Substitutions in a minibinder against myoglobin

The surface of myoglobin covered by this binder lay around the pocket that normally holds heme. It offered a hydrophobic center of leucine, isoleucine and phenylalanine side chains, several histidines, and a rim of helices and loops rich in lysine. The binder was a 94-residue protein with three helices, the second of which lay across the site.

Myoglobin sequence: MGLSDGEWQLVLNAWGKVEADVAGHGQEVLIRLFTGHPETLEKFDKFKHLKTEAEMKASEDLKKHGNTVLTALGGILKKKGHHEAEVKHLAESHANKHKIPVKYLEFISDAIIHVLHAKHPSDFGADAQAAMSKALELFRNDMAAQYKVLGFHG

Starting binder sequence: QSLEELAEEFLEDFKELMKRAAKDKKVTKEDLKILYAFGLAEMYLLIYMNDDDDDGDDGGDDDGDDDKRKQKLANKAEKEMKKIYKKALKERDQ

Here is the predicted structure of the unmutated complex.
Amino acid sequence: MGLSDGEWQLVLNAWGKVEADVAGHGQEVLIRLFTGHPETLEKFDKFKHLKTEAEMKASEDLKKHGNTVLTALGGILKKKGHHEAEVKHLAESHANKHKIPVKYLEFISDAIIHVLHAKHPSDFGADAQAAMSKALELFRNDMAAQYKVLGFHG
Amino acid sequence: QSLEELAEEFLEDFKELMKRAAKDKKVTKEDLKILYAFGLAEMYLLIYMNDDDDDGDDGGDDDGDDDKRKQKLANKAEKEMKKIYKKALKERDQ
């Protein structure tokens, strides 16, 4: 169950919009995550003091983290499902005992879809949204499966 | 175990990850960049994200000084991770 070539084209076209301003999109993604899932904000000591959206927009550390997250996920999407090396090394790494939780990846995926729709409403339609959701879910599921094989939980 | 000790363990684990990846012939320099970006995200989660609901009593912490301590640790770890990444890129070129 992978994506078709047409679905990957929709994904990469949509991600091209993100690449025009990765830091800006990443900022909005994290703001969407934190406003939609306030419990995640409480778990981030660096960000939990941010009480308003205006404060979040002013935070350079939040924008930097958003840029890092979207840079990583963008790299994966450009692999078009051929992310075996990344999954292998991330899952087998000794550093993986401090892994990004799978639930967090799910929340980030939903935030990405929301931000793309909000920032690009005229050219991020239902087909592109479905393809992007499918692509992000593919990576998330492959990581979750590999974590389970190695005895980790996200 | 202190956060500083956990960060040191993470840095050693990250170093080993990047070293193995740099020797993997199926891994490109762009793949190393992807792994580096994930490593940075994981480091920030380690240092800044509590892993439980944390109804434990931490309200006695010193507050702002703890935040500055964590920021200093994250900055130091990031600098080390950048050095590790640059070394992996050099190793990959050979």
């Amino acid at each position: 169950m992978g994506l078709s070539d047409g679905e990957w084209q929709l994904v990469l076209n949509a991600w091209g919009k993100v690449e025009a301003d990765v830091a800006g999109h990443g900022q909005e993604v994290l703001i969407r995550l934190f406003t939609g899932h306030p419990e995640t904000l409480e778990k981030f000591d660096k960000f939990k003091h941010l009480k308003t959206e205006a404060e979040m927009k002013a935070s350079e550390d939040l924008k930097k983290h958003g840029n890092t997250v979207l840079t990583a996920l963008g790299g994966i999407l450009k692999k078009k499902g051929h992310h075996e090396a990344e999954v292998k090394h991330l899952a087998e790494s000794h550093a993986n005992k401090h892994k990004i939780p799978v639930k967090y990846l799910e929340f980030i995926s939903d935030a990405i879809i929301h931000v793309l729709h909000a920032k690009h409403p005229s050219d991020f339609g239902a087909d592109a949204q479905a393809a992007m959701s499918k692509a992000l879910e593919l990576f998330r599921n492959d990581m979750a499966a590999q974590y389970k094989v190695l005895g980790f939980h996200g | 175990q202190s956060l500083e000790e956990l960060a040191e363990e993470f840095l050693e684990d990250f170093k080993e990850l990047m070293k193995r990846a740099a020797k993997d012939k199926k891994v490109t320099k762009e793949d190393l960049k992807i792994l580096y970006a994930f490593g940075l995200a994981e480091m920030y989660l380690l240092i800044y994200m509590n892993d439980d609901d944390d109804d434990g009593d931490d309200g006695g912490d010193d507050d702002g000084d703890d935040d500055k301590r964590k920021q200093k640790l994250a900055n130091k770890a990031e600098k080390e991770m950048k050095k590790i990444y640059k070394k992996a890129l050099k190793e990959r070129d050979q």

In each round, substitutions were made in the best design so far, called the parent, and the variant was compared with it. All structures and outcomes were computed predictions, and none was tested by experiment.

Round 1 put glycine in place of Asp58 and glutamate in place of Gln71. For this binder, the pair was predicted to be binding-neutral. Loop position 58 made no lasting contact with the target in either form. Gln71, in the third helix, had only grazed target Lys46 and Asp61, and glutamate brought a like charge near that aspartate. Any repulsion was apparently small or offset, and the parent was kept.

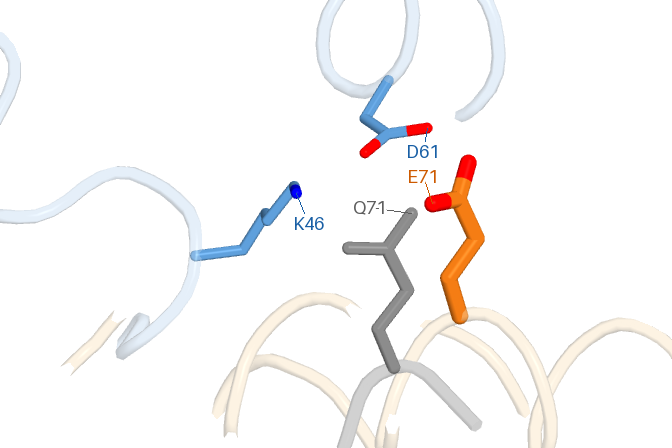
Glutamate (orange) in place of Gln71 (gray), with target Lys46 and Asp61 in blue. Only one of the repeated predictions is pictured each time, with dashes for its possible hydrogen bonds; the text follows the consensus of the predictions, so the two can differ.

Round 2 put isoleucine in place of Val27 and glutamate in place of Asp63. Carrying both, the binder formed a stronger predicted interaction than the parent. Val27, in the loop before the second helix, had scarcely reached target Ala85 and His89, whereas isoleucine, one carbon larger, rested against both and against Glu86. Position 63 had no persistent contact before or after, so improved loop packing was the likelier cause, although it was not tested alone. This variant became the parent.

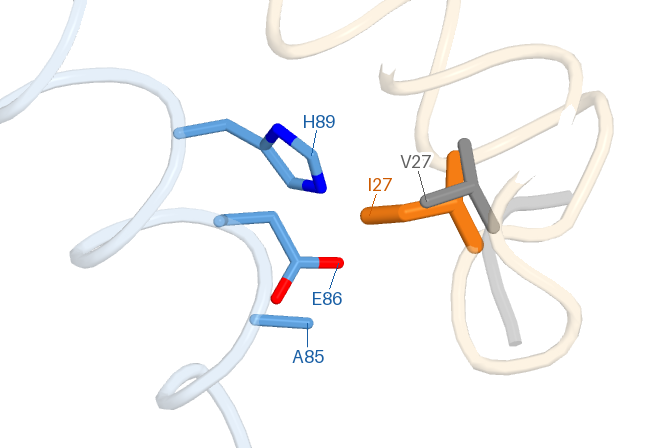
Isoleucine in place of Val27, with target Ala85, Glu86 and His89.

Round 3 put valine in place of Asp51. The variant was predicted to lose affinity. This loop aspartate had sat near the like charge of target Asp45, and valine made no stable contact, so relief of repulsion might have been expected to help. Elsewhere, binder Phe38 lost its packing against target Ile100, but the contacts gave no clear explanation. Asp51 was retained.

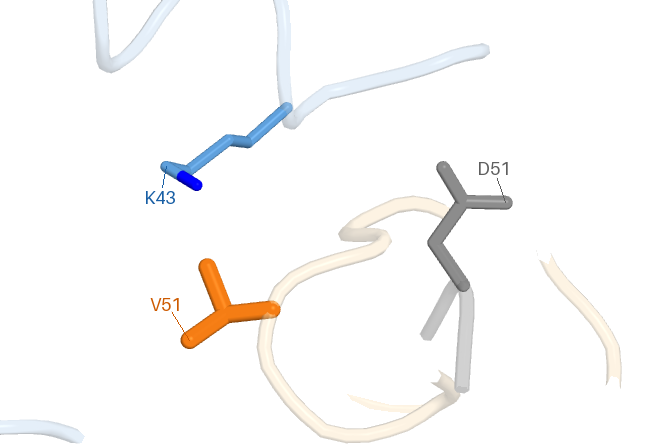
Valine in place of Asp51, with target Lys43 and the parent overlaid on the variant's pose.

Round 4 put threonine in place of Ala21 and leucine in place of Tyr44. Computationally, the variant bound far less favorably than the parent, and it could not be placed reliably on the target. Ala21, in the first helix, had packed against target His89. Tyr44, in the second, had lain against target Lys64 and His65 and hydrogen-bonded to the lysine. Either crowding by threonine or loss of the aromatic ring could have been responsible.

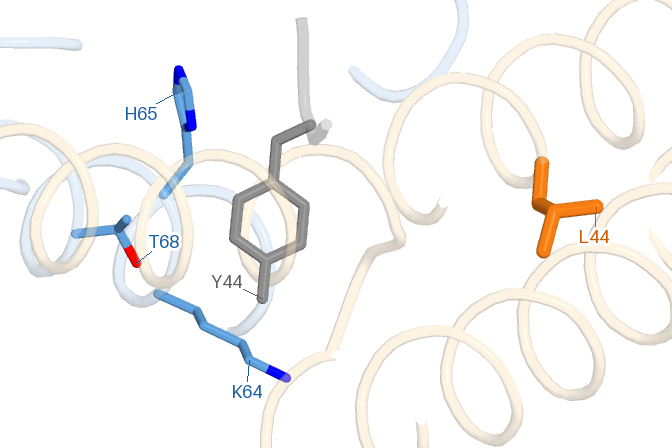
Leucine in place of Tyr44, overlaid on the parent's pose, with target Lys64, His65 and Thr68.

Round 5 put phenylalanine in place of Tyr44. The substitution appeared to improve predicted binding. Removing the hydroxyl cost the hydrogen bond to target Lys64, but the ring still met Lys64 and His65 and now reached Thr68. Nearby, binder Tyr48 gained contact with target Phe47, while binder Asn50 packed against target Lys43 and hydrogen-bonded to the backbone of target Glu42. The ring therefore seemed to matter more than its polar tip. Phe44 was carried forward.

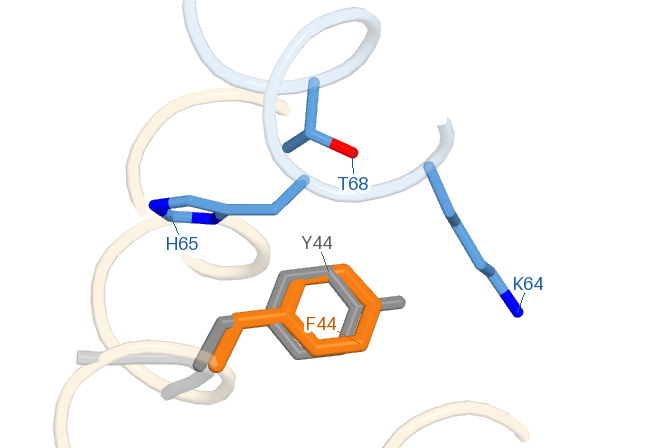
Phenylalanine in place of Tyr44, with target Lys64, His65 and Thr68.

Round 6 put serine in place of Asp13 and valine in place of Ile27. Modelled against the target, the variant showed a large loss in affinity, with no dependable binding position. Asp13, in the first helix, had only brushed target Ser93 and His98, while Ile27 had covered target Ala85, Glu86 and His89. Because the starting design had tolerated valine, reduced loop packing seemed an incomplete explanation.

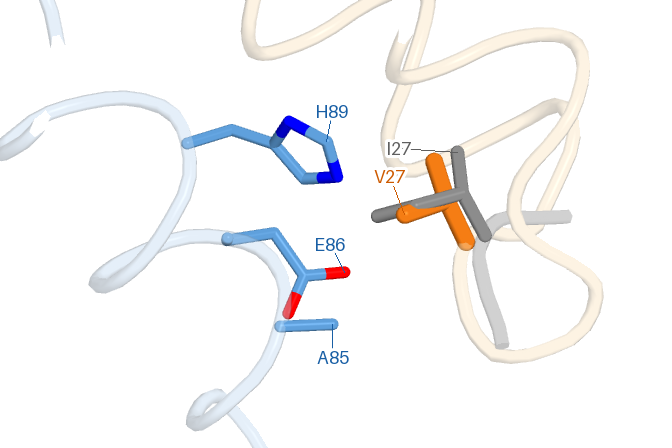
Valine in place of Ile27, overlaid on the parent's pose, with target Ala85, Glu86 and His89.

Round 7 put arginine in place of Glu78. For this binder, the substitution was predicted to hinder binding severely, and no credible complex emerged. Glu78, in the third helix, had formed a salt bridge with target Lys64. Reversing its charge probably turned that attraction into repulsion.

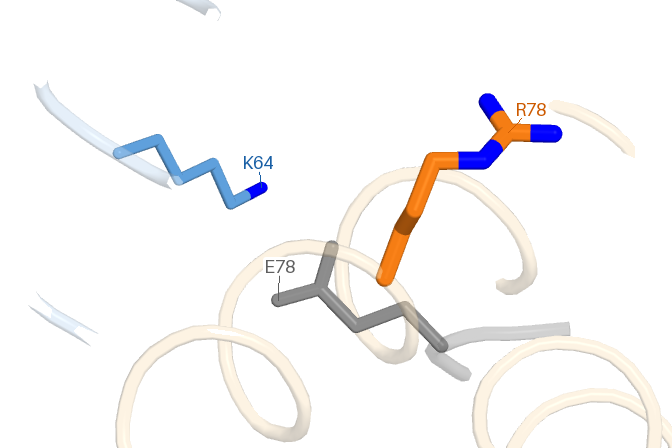
Arginine in place of Glu78, overlaid on the parent's pose, with target Lys64.

Round 8 put glutamate in place of Ala21 and methionine in place of Ile27. Carrying these, the binder formed a much weaker predicted interaction than the parent. Glu21 kept the packing against target His89 and added a hydrogen bond, but binder Asp24 lost its own bond to that histidine. Met27 held none of isoleucine's contacts, and binder Phe10 and Asp31 stopped packing against target His98 and Glu86, respectively. A flexible, unbranched side chain may have anchored the loop poorly, though the two effects were not separated.

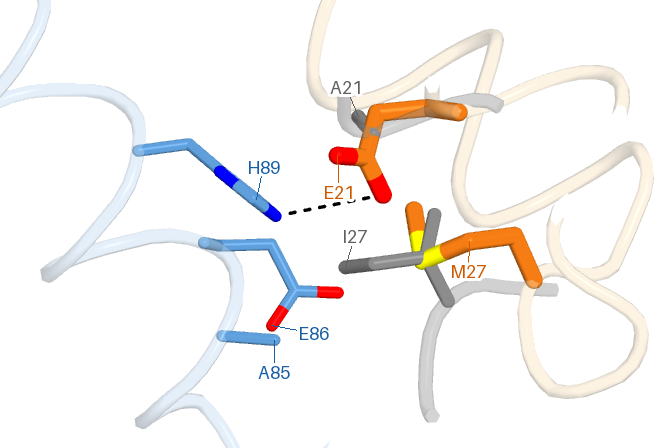
Methionine in place of Ile27 and glutamate in place of Ala21, with target Ala85, Glu86 and His89.

Round 9 put lysine in place of Arg20 and threonine in place of Ile34. The variant was predicted to gain affinity. Local contacts did not explain this: position 20, in the first helix, gave up a salt bridge with target Glu92 and most of its contact with His89, while Thr34, in the second, kept target Gly75 and Ile76 but lost Lys79. Binder Ala21 and Leu35 also left His89. However, binder Leu40 gained target Thr68, and binder Phe44 traded target Lys64 for Lys46 and myoglobin's own Phe44, suggesting that the second helix had settled differently. Both substitutions passed into the parent.

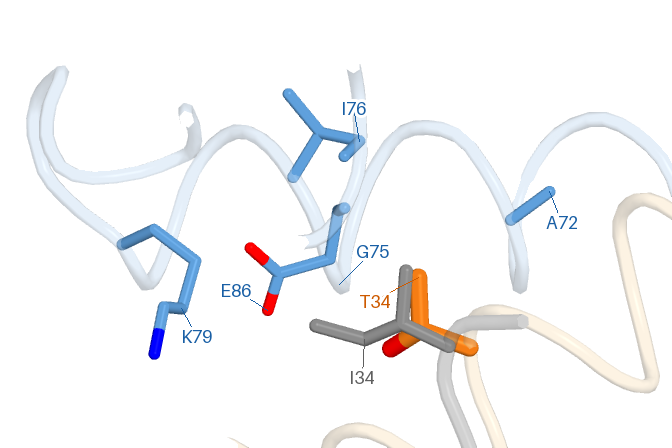
Threonine in place of Ile34, with target Ala72, Gly75, Ile76, Lys79 and Glu86.

Round 10 put aspartate in place of Glu78. Computationally, the variant bound far less favorably than the parent, and its placement was uncertain. Aspartate preserved the charge that had paired with target Lys64 but was one methylene shorter. Together with the arginine result, this suggested that the salt bridge needed reach as well as negative charge.

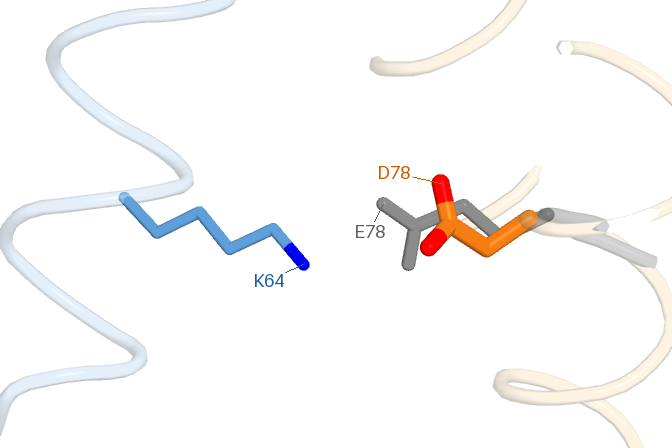
Aspartate in place of Glu78, overlaid on the parent's pose, with target Lys64.

Round 11 put glutamine in place of Asp13, tyrosine in place of Glu30, leucine in place of Lys33 and glutamate in place of Phe44. The set appeared to impair predicted binding. Gln13 stayed marginal, while Tyr30 and Leu33, in the second helix, made firmer contact with target Lys78 and Thr71, respectively. Glu44 kept target His65 and formed a salt bridge with Lys46, but lost the rings of target Phe44 and Phe47. That lost aromatic packing may have outweighed the gains.

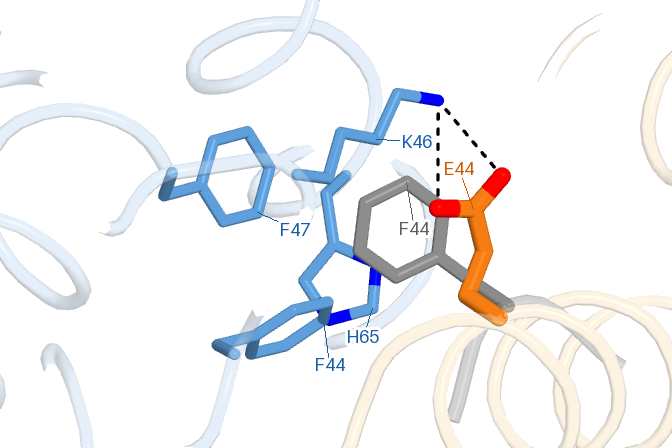
Glutamate in place of binder Phe44, with target Phe44, Lys46, Phe47 and His65.

Round 12 put tyrosine in place of Asp13 and histidine in place of Phe44. Modelled against the target, the variant showed a large loss in affinity. Tyr13 merely skimmed target His89. His44 hydrogen-bonded to target His65 but gave up target Phe44, Lys46 and Phe47. Binder Glu42 also lost its hydrogen bond to target His94 and its packing against Ile100. A smaller, polar ring seemed ill suited to this patch, although Tyr13 may have contributed.

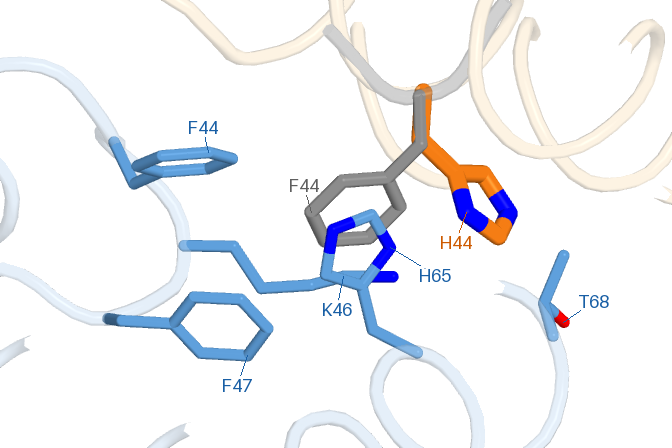
Histidine in place of binder Phe44, with target Phe44, Lys46, Phe47 and His65.

Round 13 put leucine in place of Asp13 and methionine in place of each of Lys20, Phe44 and Lys70. For this binder, the combination was predicted to hinder binding greatly, leaving no trustworthy model of the complex. Positions 13 and 20 had been peripheral, but binder Phe44 had supplied aromatic packing, and Lys70, in the third helix, a salt bridge with target Asp45. Losing either could have been costly.

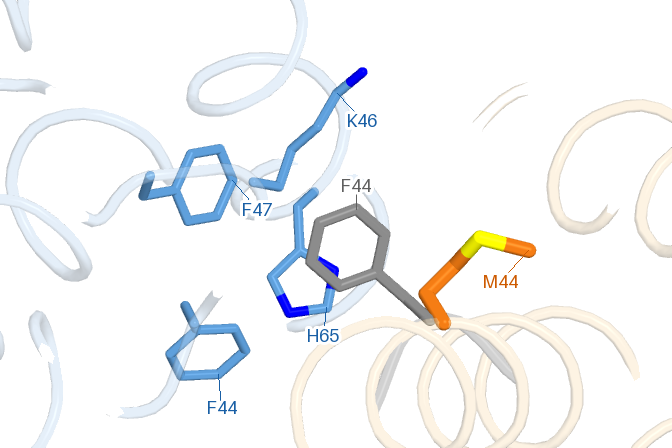
Methionine in place of binder Phe44, overlaid on the parent's pose, with target Phe44, Lys46, Phe47 and His65.

Round 14 put asparagine in place of both Asp13 and Phe44, glycine in place of Phe38 and lysine in place of Asp52. Carrying these, the binder formed a far weaker predicted interaction than the parent. Phe38 had extended from the second helix among target Ala72, Ile76, Leu90, Ile100 and Phe139. Glycine only grazed Ala72, presumably leaving that hydrophobic center unfilled. Asn44 offered just a hydrogen bond to target His65, loop position 52 lost a salt bridge with target Lys43, and Asn13 made no lasting contact. No single substitution could be assigned the loss.

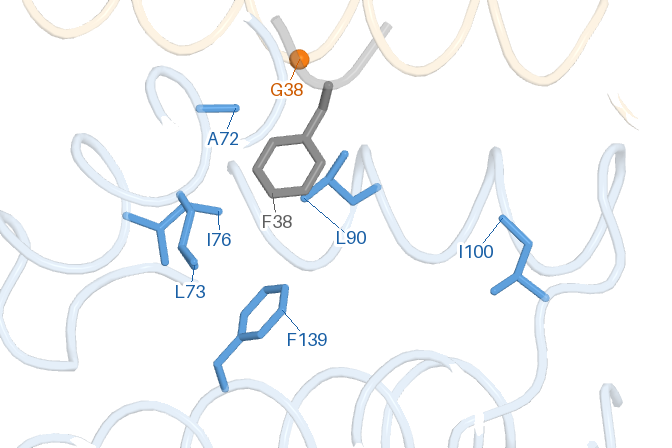
Glycine in place of Phe38, with target Ala72, Ile76, Leu90, Ile100 and Phe139.

Round 15 put lysine in place of Glu30. The variant was predicted to lose much affinity and had no well-defined position on myoglobin. Glu30 had made only glancing contact with target Lys78, too little to explain the result through packing. Charges act at a distance, however, and the new lysine may have been repelled by target Lys78 and Lys79.

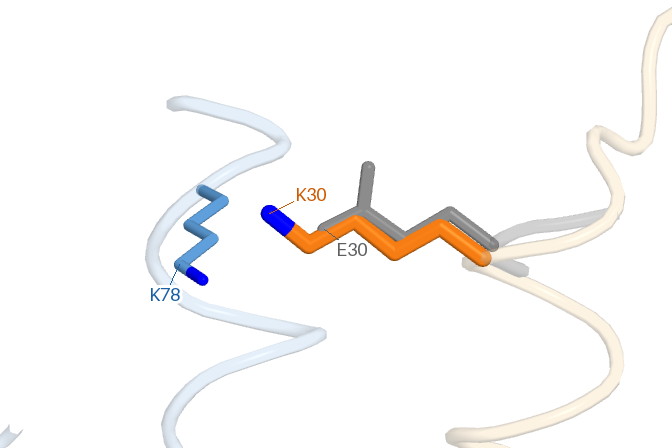
Lysine in place of Glu30, overlaid on the parent's pose, with target Lys78.

Round 16 put glutamine in place of Asp13, tyrosine in place of both Thr34 and Leu45, and alanine in place of Glu78. The set appeared to impair predicted binding sharply. Gln13 remained peripheral. Tyr34 exchanged target Ile76 for Thr71, Tyr45 exchanged target Tyr104 for Ile100, and binder Leu40 lost target Thr68. Ala78 could not pair with target Lys64. The missing salt bridge was a plausible cause, given the other results at position 78, but two bulky rings may also have disturbed the second helix.

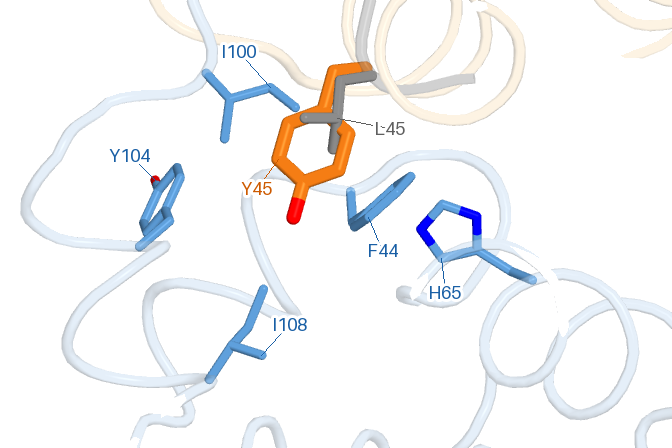
Tyrosine in place of Leu45, with target Phe44, Ile100 and Tyr104.

Round 17 put glycine in place of Ala41 and tryptophan in place of Glu42. Computationally, the variant bound far less favorably than the parent, with no reliable arrangement on the target. Ala41 had lightly touched target His65, Thr68 and Val69. Glu42 had hydrogen-bonded to target His94 and packed against it and Ile100. Tryptophan may have been too large for this position, and glycine may have destabilized the second helix.

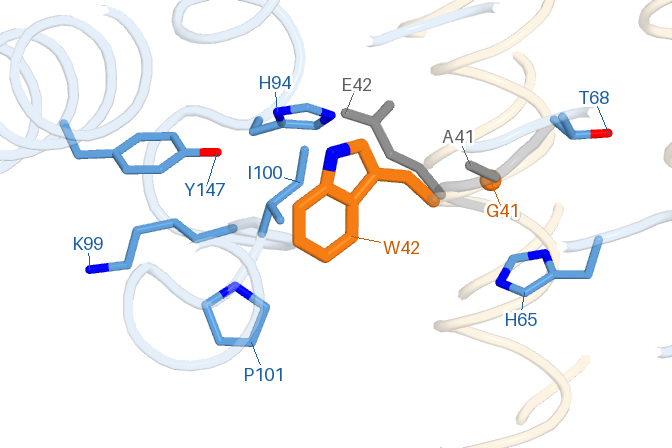
Tryptophan in place of Glu42 and glycine in place of Ala41, overlaid on the parent's pose, with target His65, Thr68, His94 and Ile100.

Round 18 put aspartate in place of Thr28, serine in place of Asp31, glycine in place of Asp58 and leucine in place of Asp67. Modelled against the target, the variant showed a gain in affinity. Asp31, in the second helix, had paired with target Lys79 but sat near the like charge of Glu86. Serine gave up the salt bridge and hydrogen-bonded to Glu86 instead. Leu67 added third-helix packing against target Asp45 and Lys46, and binder Ala21 regained target His89. In the loops, Asp28 just reached target Lys79 and Gly58 made no lasting contact. Reduced repulsion and new packing probably contributed, though neither was isolated, and all four substitutions were kept.

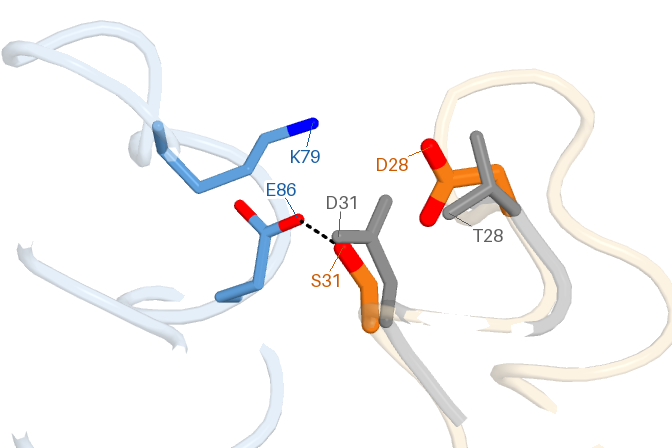
Serine in place of Asp31 and aspartate in place of Thr28, with target Lys79 and Glu86.

This variant was the best design overall, with a confidently modelled interface and far better predicted binding than the start. It had accumulated Lys20, Ile27, Asp28, Ser31, Thr34, Phe44, Gly58, Glu63 and Leu67, and in this complex Glu63 formed a salt bridge with target Lys48.

Final binder sequence: QSLEELAEEFLEDFKELMKKAAKDKKIDKESLKTLYAFGLAEMFLLIYMNDDDDDGDGGGDDEGDDLKRKQKLANKAEKEMKKIYKKALKERDQ

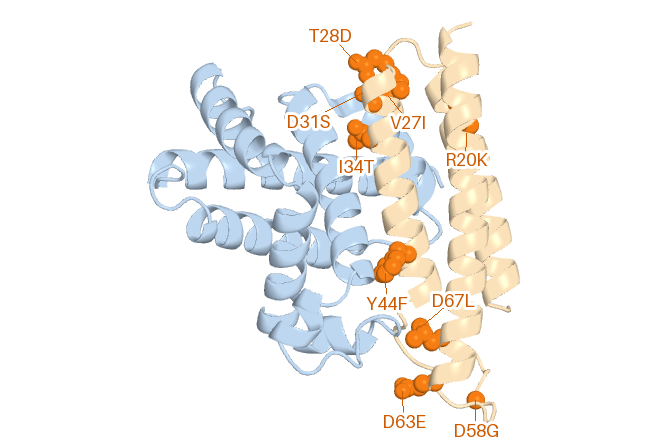
The final complex, with myoglobin in pale blue, the binder in pale orange and side chains that differ from the start as orange spheres.

The predictions favored a binder whose second helix supplied hydrophobic packing: phenylalanine at 38 in the nonpolar center, leucines at 35, 40 and 45, and phenylalanine at 44 against target Phe44, Phe47 and His65. Isoleucine at 27 extended this packing to target His89. Around that core, they favored well-matched polar side chains, with glutamate at 42 for target His94, lysine at 70 for target Asp45 and, most clearly, glutamate at 78 for target Lys64. Small polar residues at 31 and 34 and leucine at 67 were favored only as parts of combined changes. The predictions argued against shortening or reversing the charged side chain at 78, positive charge at 30 and valine at 51. Less directly, they also disfavored polar or nonaromatic residues at 44, glycine within the second helix, and bulky rings at 34, 42 and 45.